# Side-chain swaps in an antibody Fv modelled against a type-4 uracil-DNA glycosylase

Target, type-4 uracil-DNA glycosylase (possibly a single domain): MPSLLLPGLKECQRCHLYQGATQVVPGDGTVLSSIVFVGEGPGREEDEQGKPFVGRAGQLLNKILADIGVQRQRIYITNTVKCRPPNNRTPFPKELEACSYWLDKELNLIRPKVVVALGSTAFSYFGGRNITRCRGQQIRIKDFILIPTFHPAYLLRNRRSAIYYKVVADILRAFKIIGDVAYDC

Starting antibody Fv: VH: QVQLQQSGPGLVKPSQTLSLTCGISGDSISSTDVMWNWLRQSPSRGLEWLGRTYYSKTWFNDYAVSMKSRITINPDTSRNQFSLQLNSVTPEDTAVYYCARMTDDYSEDGPTGFDVWGRGTLVTVSS VL: QSVLTQPPSASGTPGQRVTISCSGSSSNIGDHFVNWYQQVPGKPPKLLIYYDDERPSGVSDRFSGSKSGTSASLAISGLQSEDEADYYCEAFDSSLGYGVFGGGTKLTVL

The site considered here combined helices and loops. It took in His16 to Thr22, Arg44 to Glu46, Gly55 to Ala57, much of Arg84 to Pro93, Ser120, Arg129 to Thr132, and several residues from Ala153 to Arg160, making a surface rich in arginine. All structures and binding outcomes below were predicted by computation, and none was measured.

Binder residues carry the prefix H: (heavy chain) or L: (light chain) and are numbered sequentially along each chain; target residues have no prefix. Each candidate carried one swap and was compared with the baseline, the best design up to that point. The first baseline was the starting Fv, which could not be placed on the target with confidence.

## H:D33K

This swap reversed the charge of H:Asp33 in CDR-H1, whose contacts were as yet undefined. As a result, predicted affinity was lost, and the starting design remained the baseline. The candidate had no reliable pose either, so no contact explained the loss, although a lysine may be unwelcome near so many arginines.

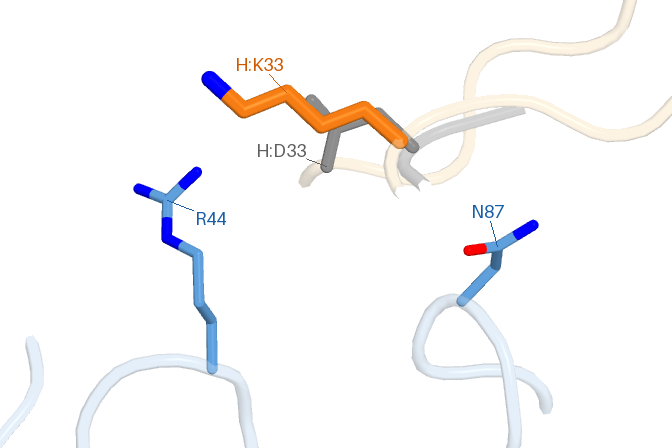
The H:D33K swap with target Arg44 and Asn87, showing the old side chain in gray, the new one in orange and the target's residues in blue. Throughout, dashed lines are the polar contacts of just the one model drawn; the description keeps to bonds found in a majority of the models.

## H:P111L

Leucine replaced H:Pro111 in CDR-H3, another residue without established contacts. The swap yielded a binder predicted to grip the target less firmly than the baseline, and it was dropped. Its placement stayed uncertain. Proline restricts the backbone, so its removal may have loosened the loop.

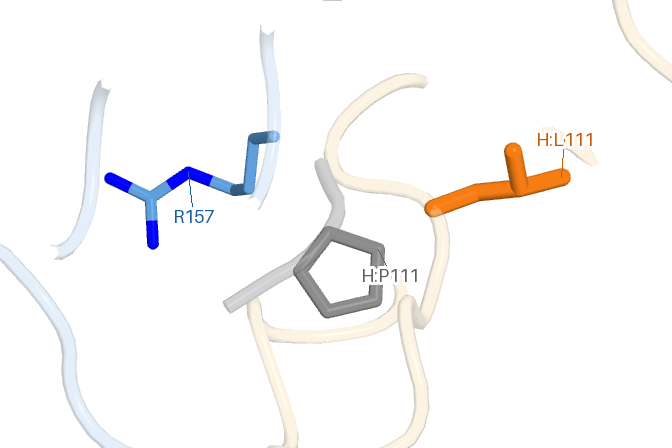
The H:P111L swap with target Arg157.

## L:F92L

In CDR-L3, L:Phe92, likewise without known partners, became leucine. This form of the binder was predicted to grip more tightly and became the baseline. The Fv now had a credible pose, with L:Leu92 resting against Thr90. A smaller, more flexible hydrophobic side chain may have let the loop settle against the target.

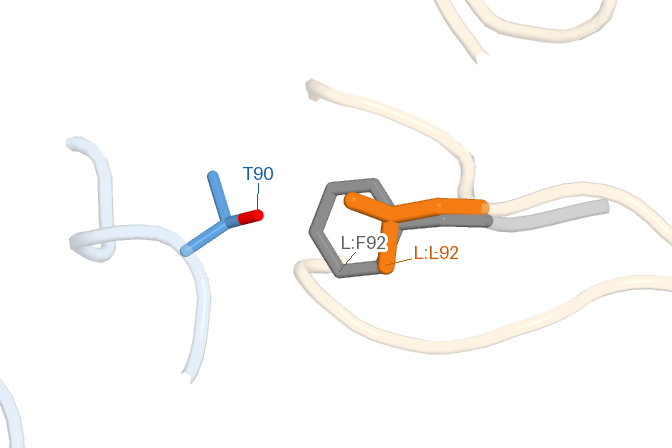
The L:F92L swap with target Thr90.

## L:S95T

This swap added a methyl group to L:Ser95, a CDR-L3 residue that only grazed Pro93. The affinity prediction came back essentially flat, and serine was retained. The threonine brushed Pro93 and Arg129, apparently too lightly to matter.

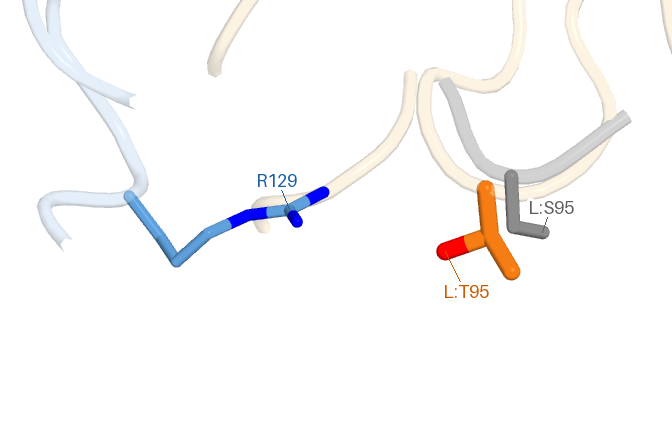
The L:S95T swap with target Arg129.

## H:K57L

H:Lys57 in CDR-H2, which lay against Gly20 and Ala21, was exchanged for leucine. The variant was expected to bind far worse and was discarded. It no longer had a dependable pose. A branched, nonpolar side chain was probably a poor substitute for a slender, amine-tipped one beside the target's backbone.

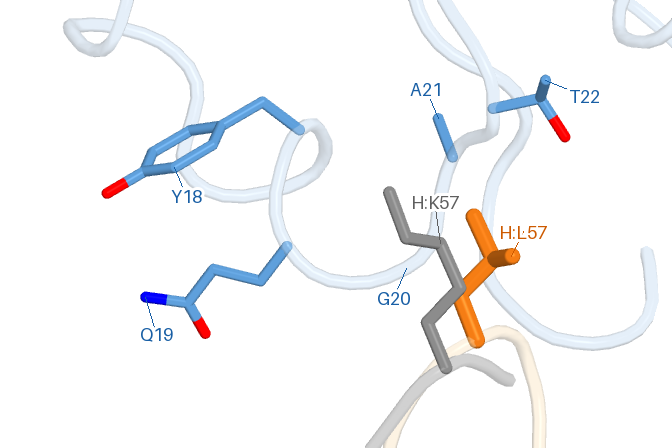
The H:K57L swap, laid onto the earlier design's pose, with target Tyr18 to Thr22.

## L:S26K

Lysine was introduced at L:Ser26 in CDR-L1, where the serine had packed against Asn130. As a result, much of the predicted affinity was lost, and the baseline stood. The complex could no longer be modelled with confidence. A long, positive side chain may have been hard to accommodate so near Arg129.

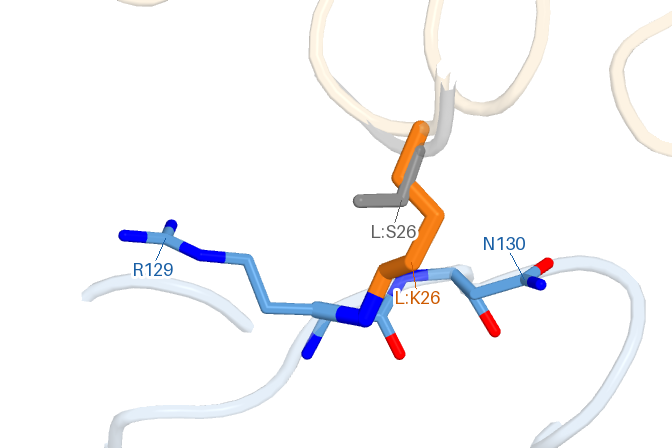
The L:S26K swap with target Arg129 and Asn130.

## H:F60W

H:Phe60 in CDR-H2, which sat against Gln19, Gly20 and Pro86, was enlarged to tryptophan. The swap yielded a binder predicted to grip more firmly, and it was carried forward alongside L:F92L.

The indole kept those contacts and also reached His16 and Leu17. Nearby, H:Tyr54 stopped packing on Asn87 and Arg89, and H:Ser56 lost its hydrogen bond to the Gly20 backbone. Broader coverage by the larger ring seemed to outweigh these losses.

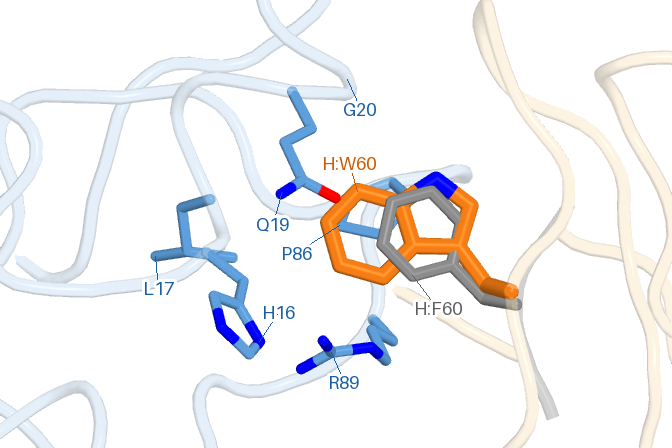
The H:F60W swap with target His16, Leu17, Gln19, Gly20, Pro86 and Arg89.

## L:S26G

L:Ser26, still lying against Asn130, was reduced to glycine. The L:S26G form was predicted to hold the target more tightly and became the new baseline.

L:Gly26 made a backbone-to-backbone hydrogen bond with Asn130, and L:Gly30 gained the same kind of bond with Thr132, although the backbone of H:Thr32 lost its bond to Asn87. Removing the side chain probably gave CDR-L1 the room and flexibility to pair with the target's main chain.

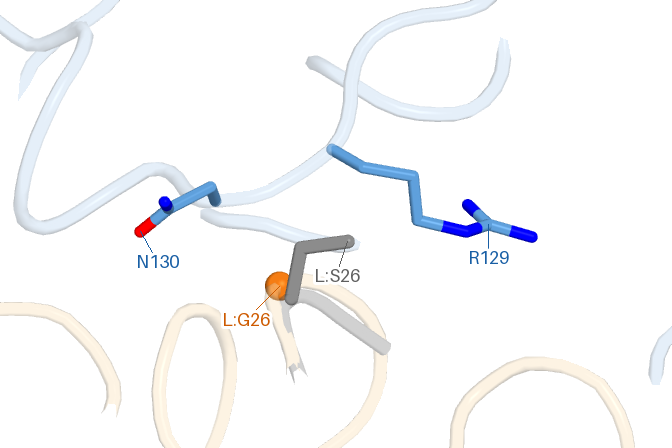
The L:S26G swap with target Arg129 and Asn130.

## L:G26K

Lysine next replaced L:Gly26, whose backbone was bonded to that of Asn130. The affinity prediction fell sharply, and glycine stayed.

The lysine packed on Arg129 and Asn130, but the backbone bond disappeared, as did the bonds from L:Gly30 to Thr132 and the salt bridge from L:Asp53 to Arg160. New heavy-chain contacts with Arg44, Asn88 and Arg89 did not compensate. The order of glycine, then serine, then lysine suggested that close backbone approach mattered more here than side-chain contact.

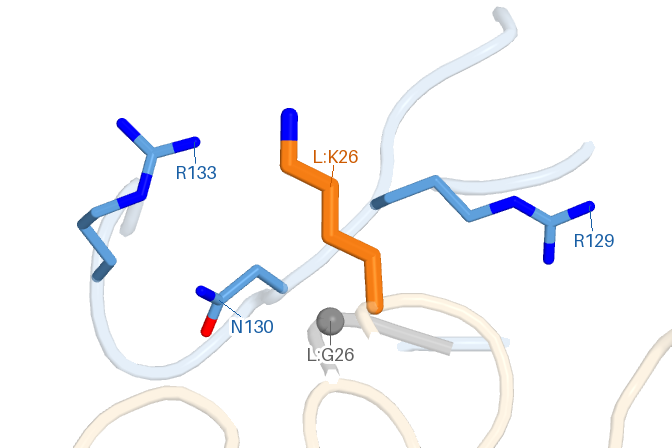
The L:G26K swap with target Arg129, Asn130 and Arg133.

## L:S94T

L:Ser94 in CDR-L3, which leaned on Arg129, became threonine. The variant was expected to bind about equally well and was not adopted. Threonine leaned on the same arginine, and its extra methyl group evidently found no new partner.

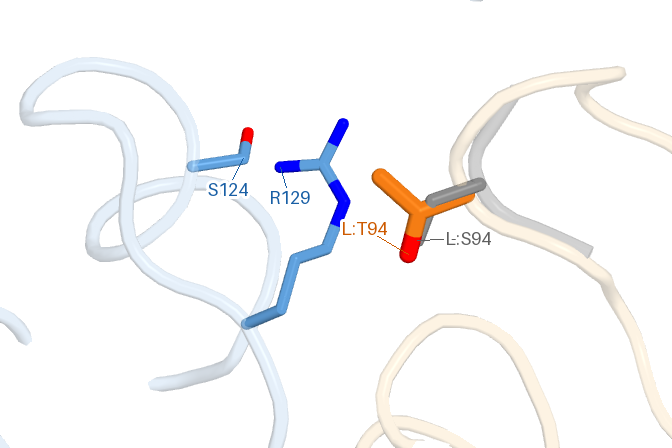
The L:S94T swap with target Ser124 and Arg129.

## H:K57R

Arginine replaced H:Lys57, which in this baseline packed on Gly20 and Ala21 and hydrogen-bonded to the Ala21 backbone. Predicted affinity was lost as a result, so lysine was kept.

The arginine extended its packing to Thr22, and H:Asp104 gained a hydrogen bond to Asn88, but the bond to Ala21 was gone. Since leucine had also fared poorly, the position seemed to need the particular reach and amine tip of lysine, with positive charge alone being insufficient.

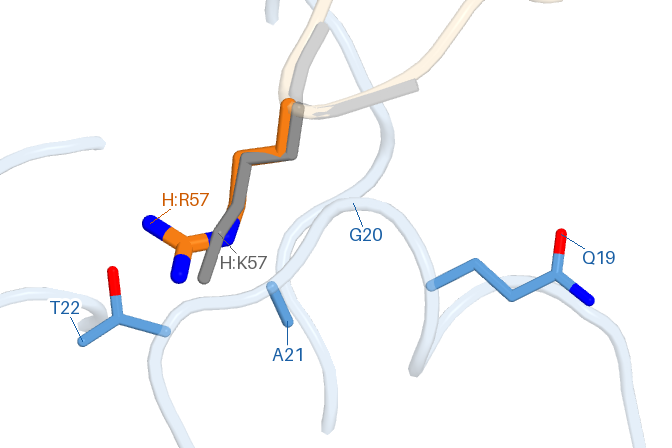
The H:K57R swap with target Gln19, Gly20, Ala21 and Thr22.

## L:D31V

L:Asp31 in CDR-L1 was changed to valine. The aspartate had packed on Ser120 and Arg129, bonded to Ser120 through its backbone, and accepted hydrogen bonds from the backbone of Asn130 and Ile131. The swap yielded a binder predicted to grip far less firmly, and it was rejected.

Valine merely packed on Ser120 and Ile131. The backbone pairing of L:Gly26 with Asn130, and of L:Gly30 with Ile131 and Thr132, also came apart, while H:Asp104 picked up a bond to Asn88. The carboxylate had probably anchored the whole loop, which a hydrocarbon side chain could not do.

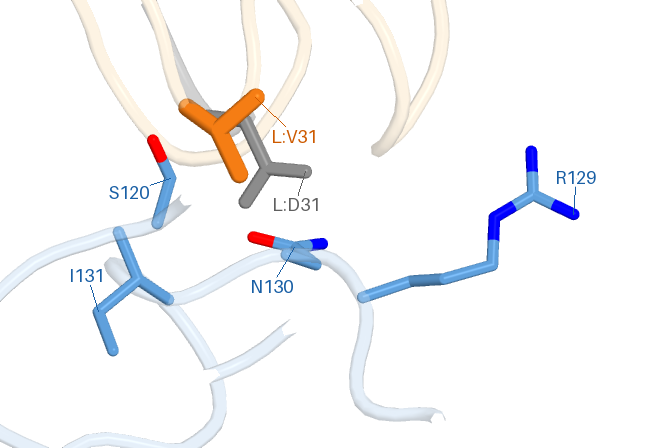
The L:D31V swap with target Ser120, Arg129, Asn130 and Ile131.

## H:V34N

Asparagine replaced H:Val34 in CDR-H1, whose backbone was hydrogen-bonded to Asn87. This form was predicted to grip about as tightly, and the baseline was unchanged.

The bond survived, as a main-chain interaction often can. The heavy chain gained contacts with Asn87 and Arg44, including a salt bridge from H:Asp104 to the latter, while L:Phe33 left Arg157 and L:Asp53 left Arg160. These shifts may have cancelled out.

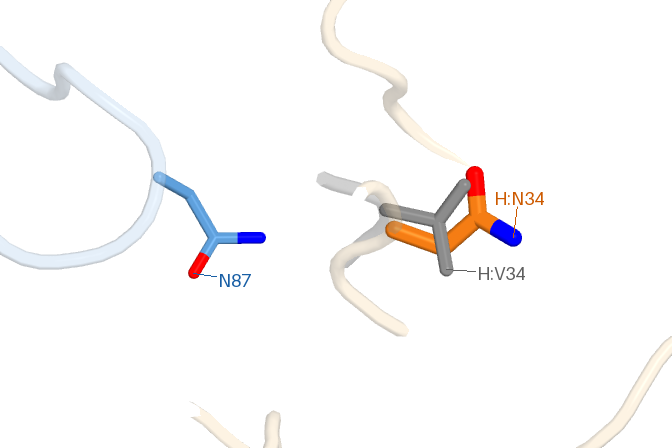
The H:V34N swap with target Asn87.

## H:Y54D

H:Tyr54 in CDR-H2, which packed on Pro86 and hydrogen-bonded to Arg89, became aspartate. The affinity prediction dropped steeply, and tyrosine was retained. No trustworthy pose remained. Although an acid might seem suited to Arg89, aspartate probably lacked both the reach of tyrosine and a ring to cover Pro86.

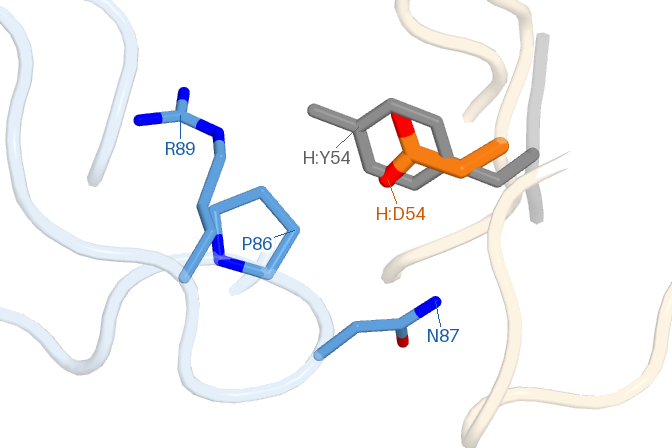
The H:Y54D swap, laid onto the earlier design's pose, with target Pro86, Asn87 and Arg89.

## H:Y106Q

Glutamine replaced H:Tyr106, a CDR-H3 residue resting on Arg56. The variant was expected to bind about as well as the baseline, which stayed in place. The glutamine made no lasting contact with the target; H:Glu108 gained packing on Ala57, and L:Phe33 lost it on Arg157. The tyrosine's contact therefore seemed to contribute little.

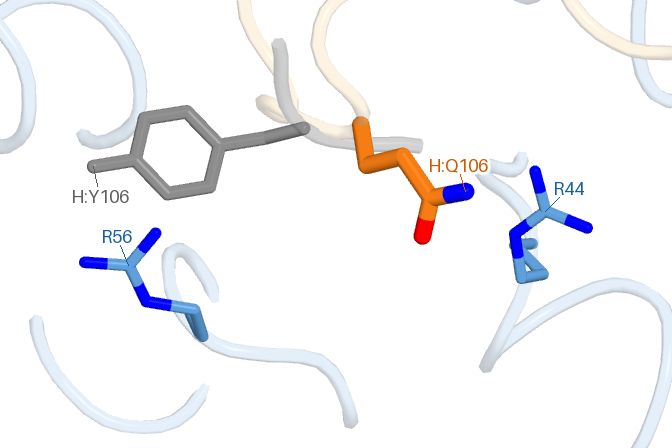
The H:Y106Q swap with target Arg44 and Arg56.

## H:W60Y

H:Trp60, which in this baseline covered His16, Gln19, Gly20 and Pro86, was exchanged for tyrosine. As a result, predicted affinity fell by a large margin, and tryptophan stayed.

Tyrosine hydrogen-bonded to the Gly20 backbone but packed only on Pro86. H:Met35 gained contact with Arg89, whereas H:Asp62 lost its salt bridge to that residue. Together with the phenylalanine result, this suggested that the patch rewarded broad aromatic coverage, for which a hydroxyl bond was no substitute.

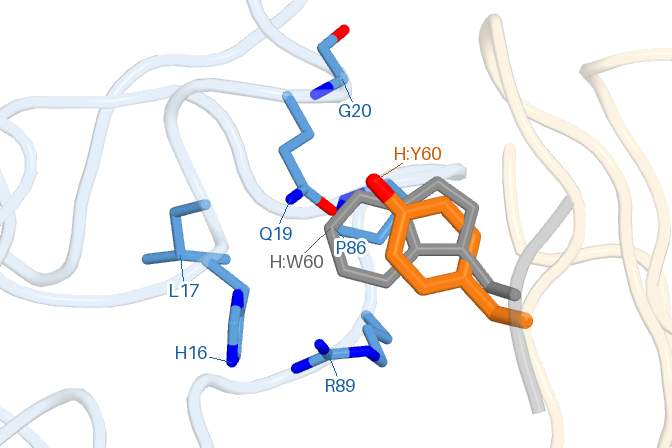
The H:W60Y swap with target His16, Leu17, Gln19, Gly20, Pro86 and Arg89.

## H:Y106W

H:Tyr106, still resting on Arg56, was enlarged to tryptophan. The swap yielded a binder predicted to grip about as firmly as the baseline, and it was not kept. The indole only skimmed Arg157, while H:Met35 came against Arg89. With tyrosine, glutamine and tryptophan performing alike, this position appeared to be peripheral.

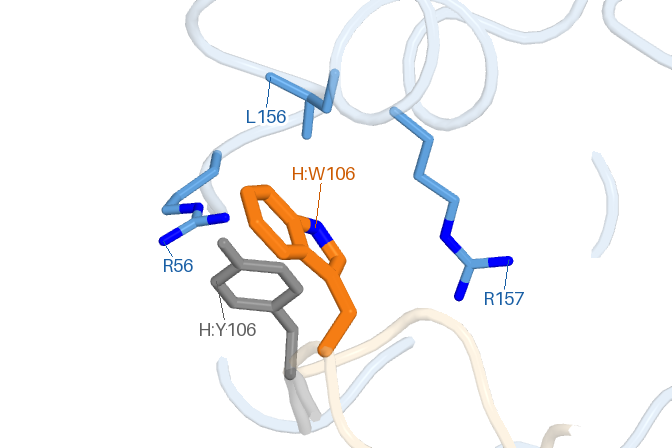
The H:Y106W swap with target Arg56, Leu156 and Arg157.

## The resulting design

The best design combined L:F92L, H:F60W and L:S26G. It was predicted to bind far better than the starting Fv, and its interface was modelled with confidence.

Final Fv: VH: QVQLQQSGPGLVKPSQTLSLTCGISGDSISSTDVMWNWLRQSPSRGLEWLGRTYYSKTWWNDYAVSMKSRITINPDTSRNQFSLQLNSVTPEDTAVYYCARMTDDYSEDGPTGFDVWGRGTLVTVSS VL: QSVLTQPPSASGTPGQRVTISCSGSGSNIGDHFVNWYQQVPGKPPKLLIYYDDERPSGVSDRFSGSKSGTSASLAISGLQSEDEADYYCEALDSSLGYGVFGGGTKLTVL

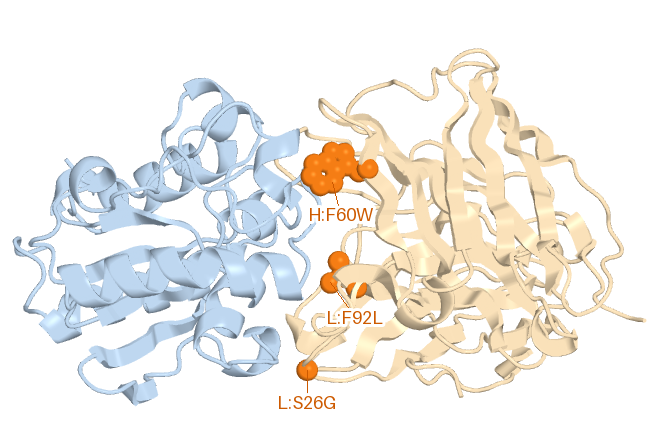
The whole final complex, with the target in pale blue, the binder in pale orange and the side chains that differ from the start as orange spheres.

## What the target favored

The predictions favored two main anchors. In the light chain, CDR-L1 paired with the backbone from Asn130 to Thr132, and did best with glycine at L:26 and the hydrogen-bonding aspartate at L:31. In the heavy chain, CDR-H2 covered the surface from His16 to Ala21 together with Pro86. It did best with the broad ring of H:Trp60, the amine of H:Lys57 at the Ala21 backbone, and H:Tyr54 spanning Pro86 and Arg89. Leucine was favored over phenylalanine at L:92, although its Thr90 contact was not evident in the final model.

Around these anchors, acidic residues met the target's arginines: H:Asp33 with Arg44, H:Asp62 with Arg89, H:Asp109 with Arg157 and L:Asp53 with Arg160. Of these, only H:Asp33 was swapped, and before a pose had emerged. H:Pro111, favored over leucine at that same stage, ultimately packed on Arg89.

The predictions argued against lysine at L:26 or H:33, against removing the carboxylate at L:31, and against trading the rings at H:54 and H:60 for smaller polar side chains. Even the conservative swap to arginine was disfavored at H:57. The swaps tried at H:34, H:106, L:94 and L:95 made little predicted difference. Overall, the models favored close pairing with the target's backbone and well-placed aromatic rings over simply adding contacts.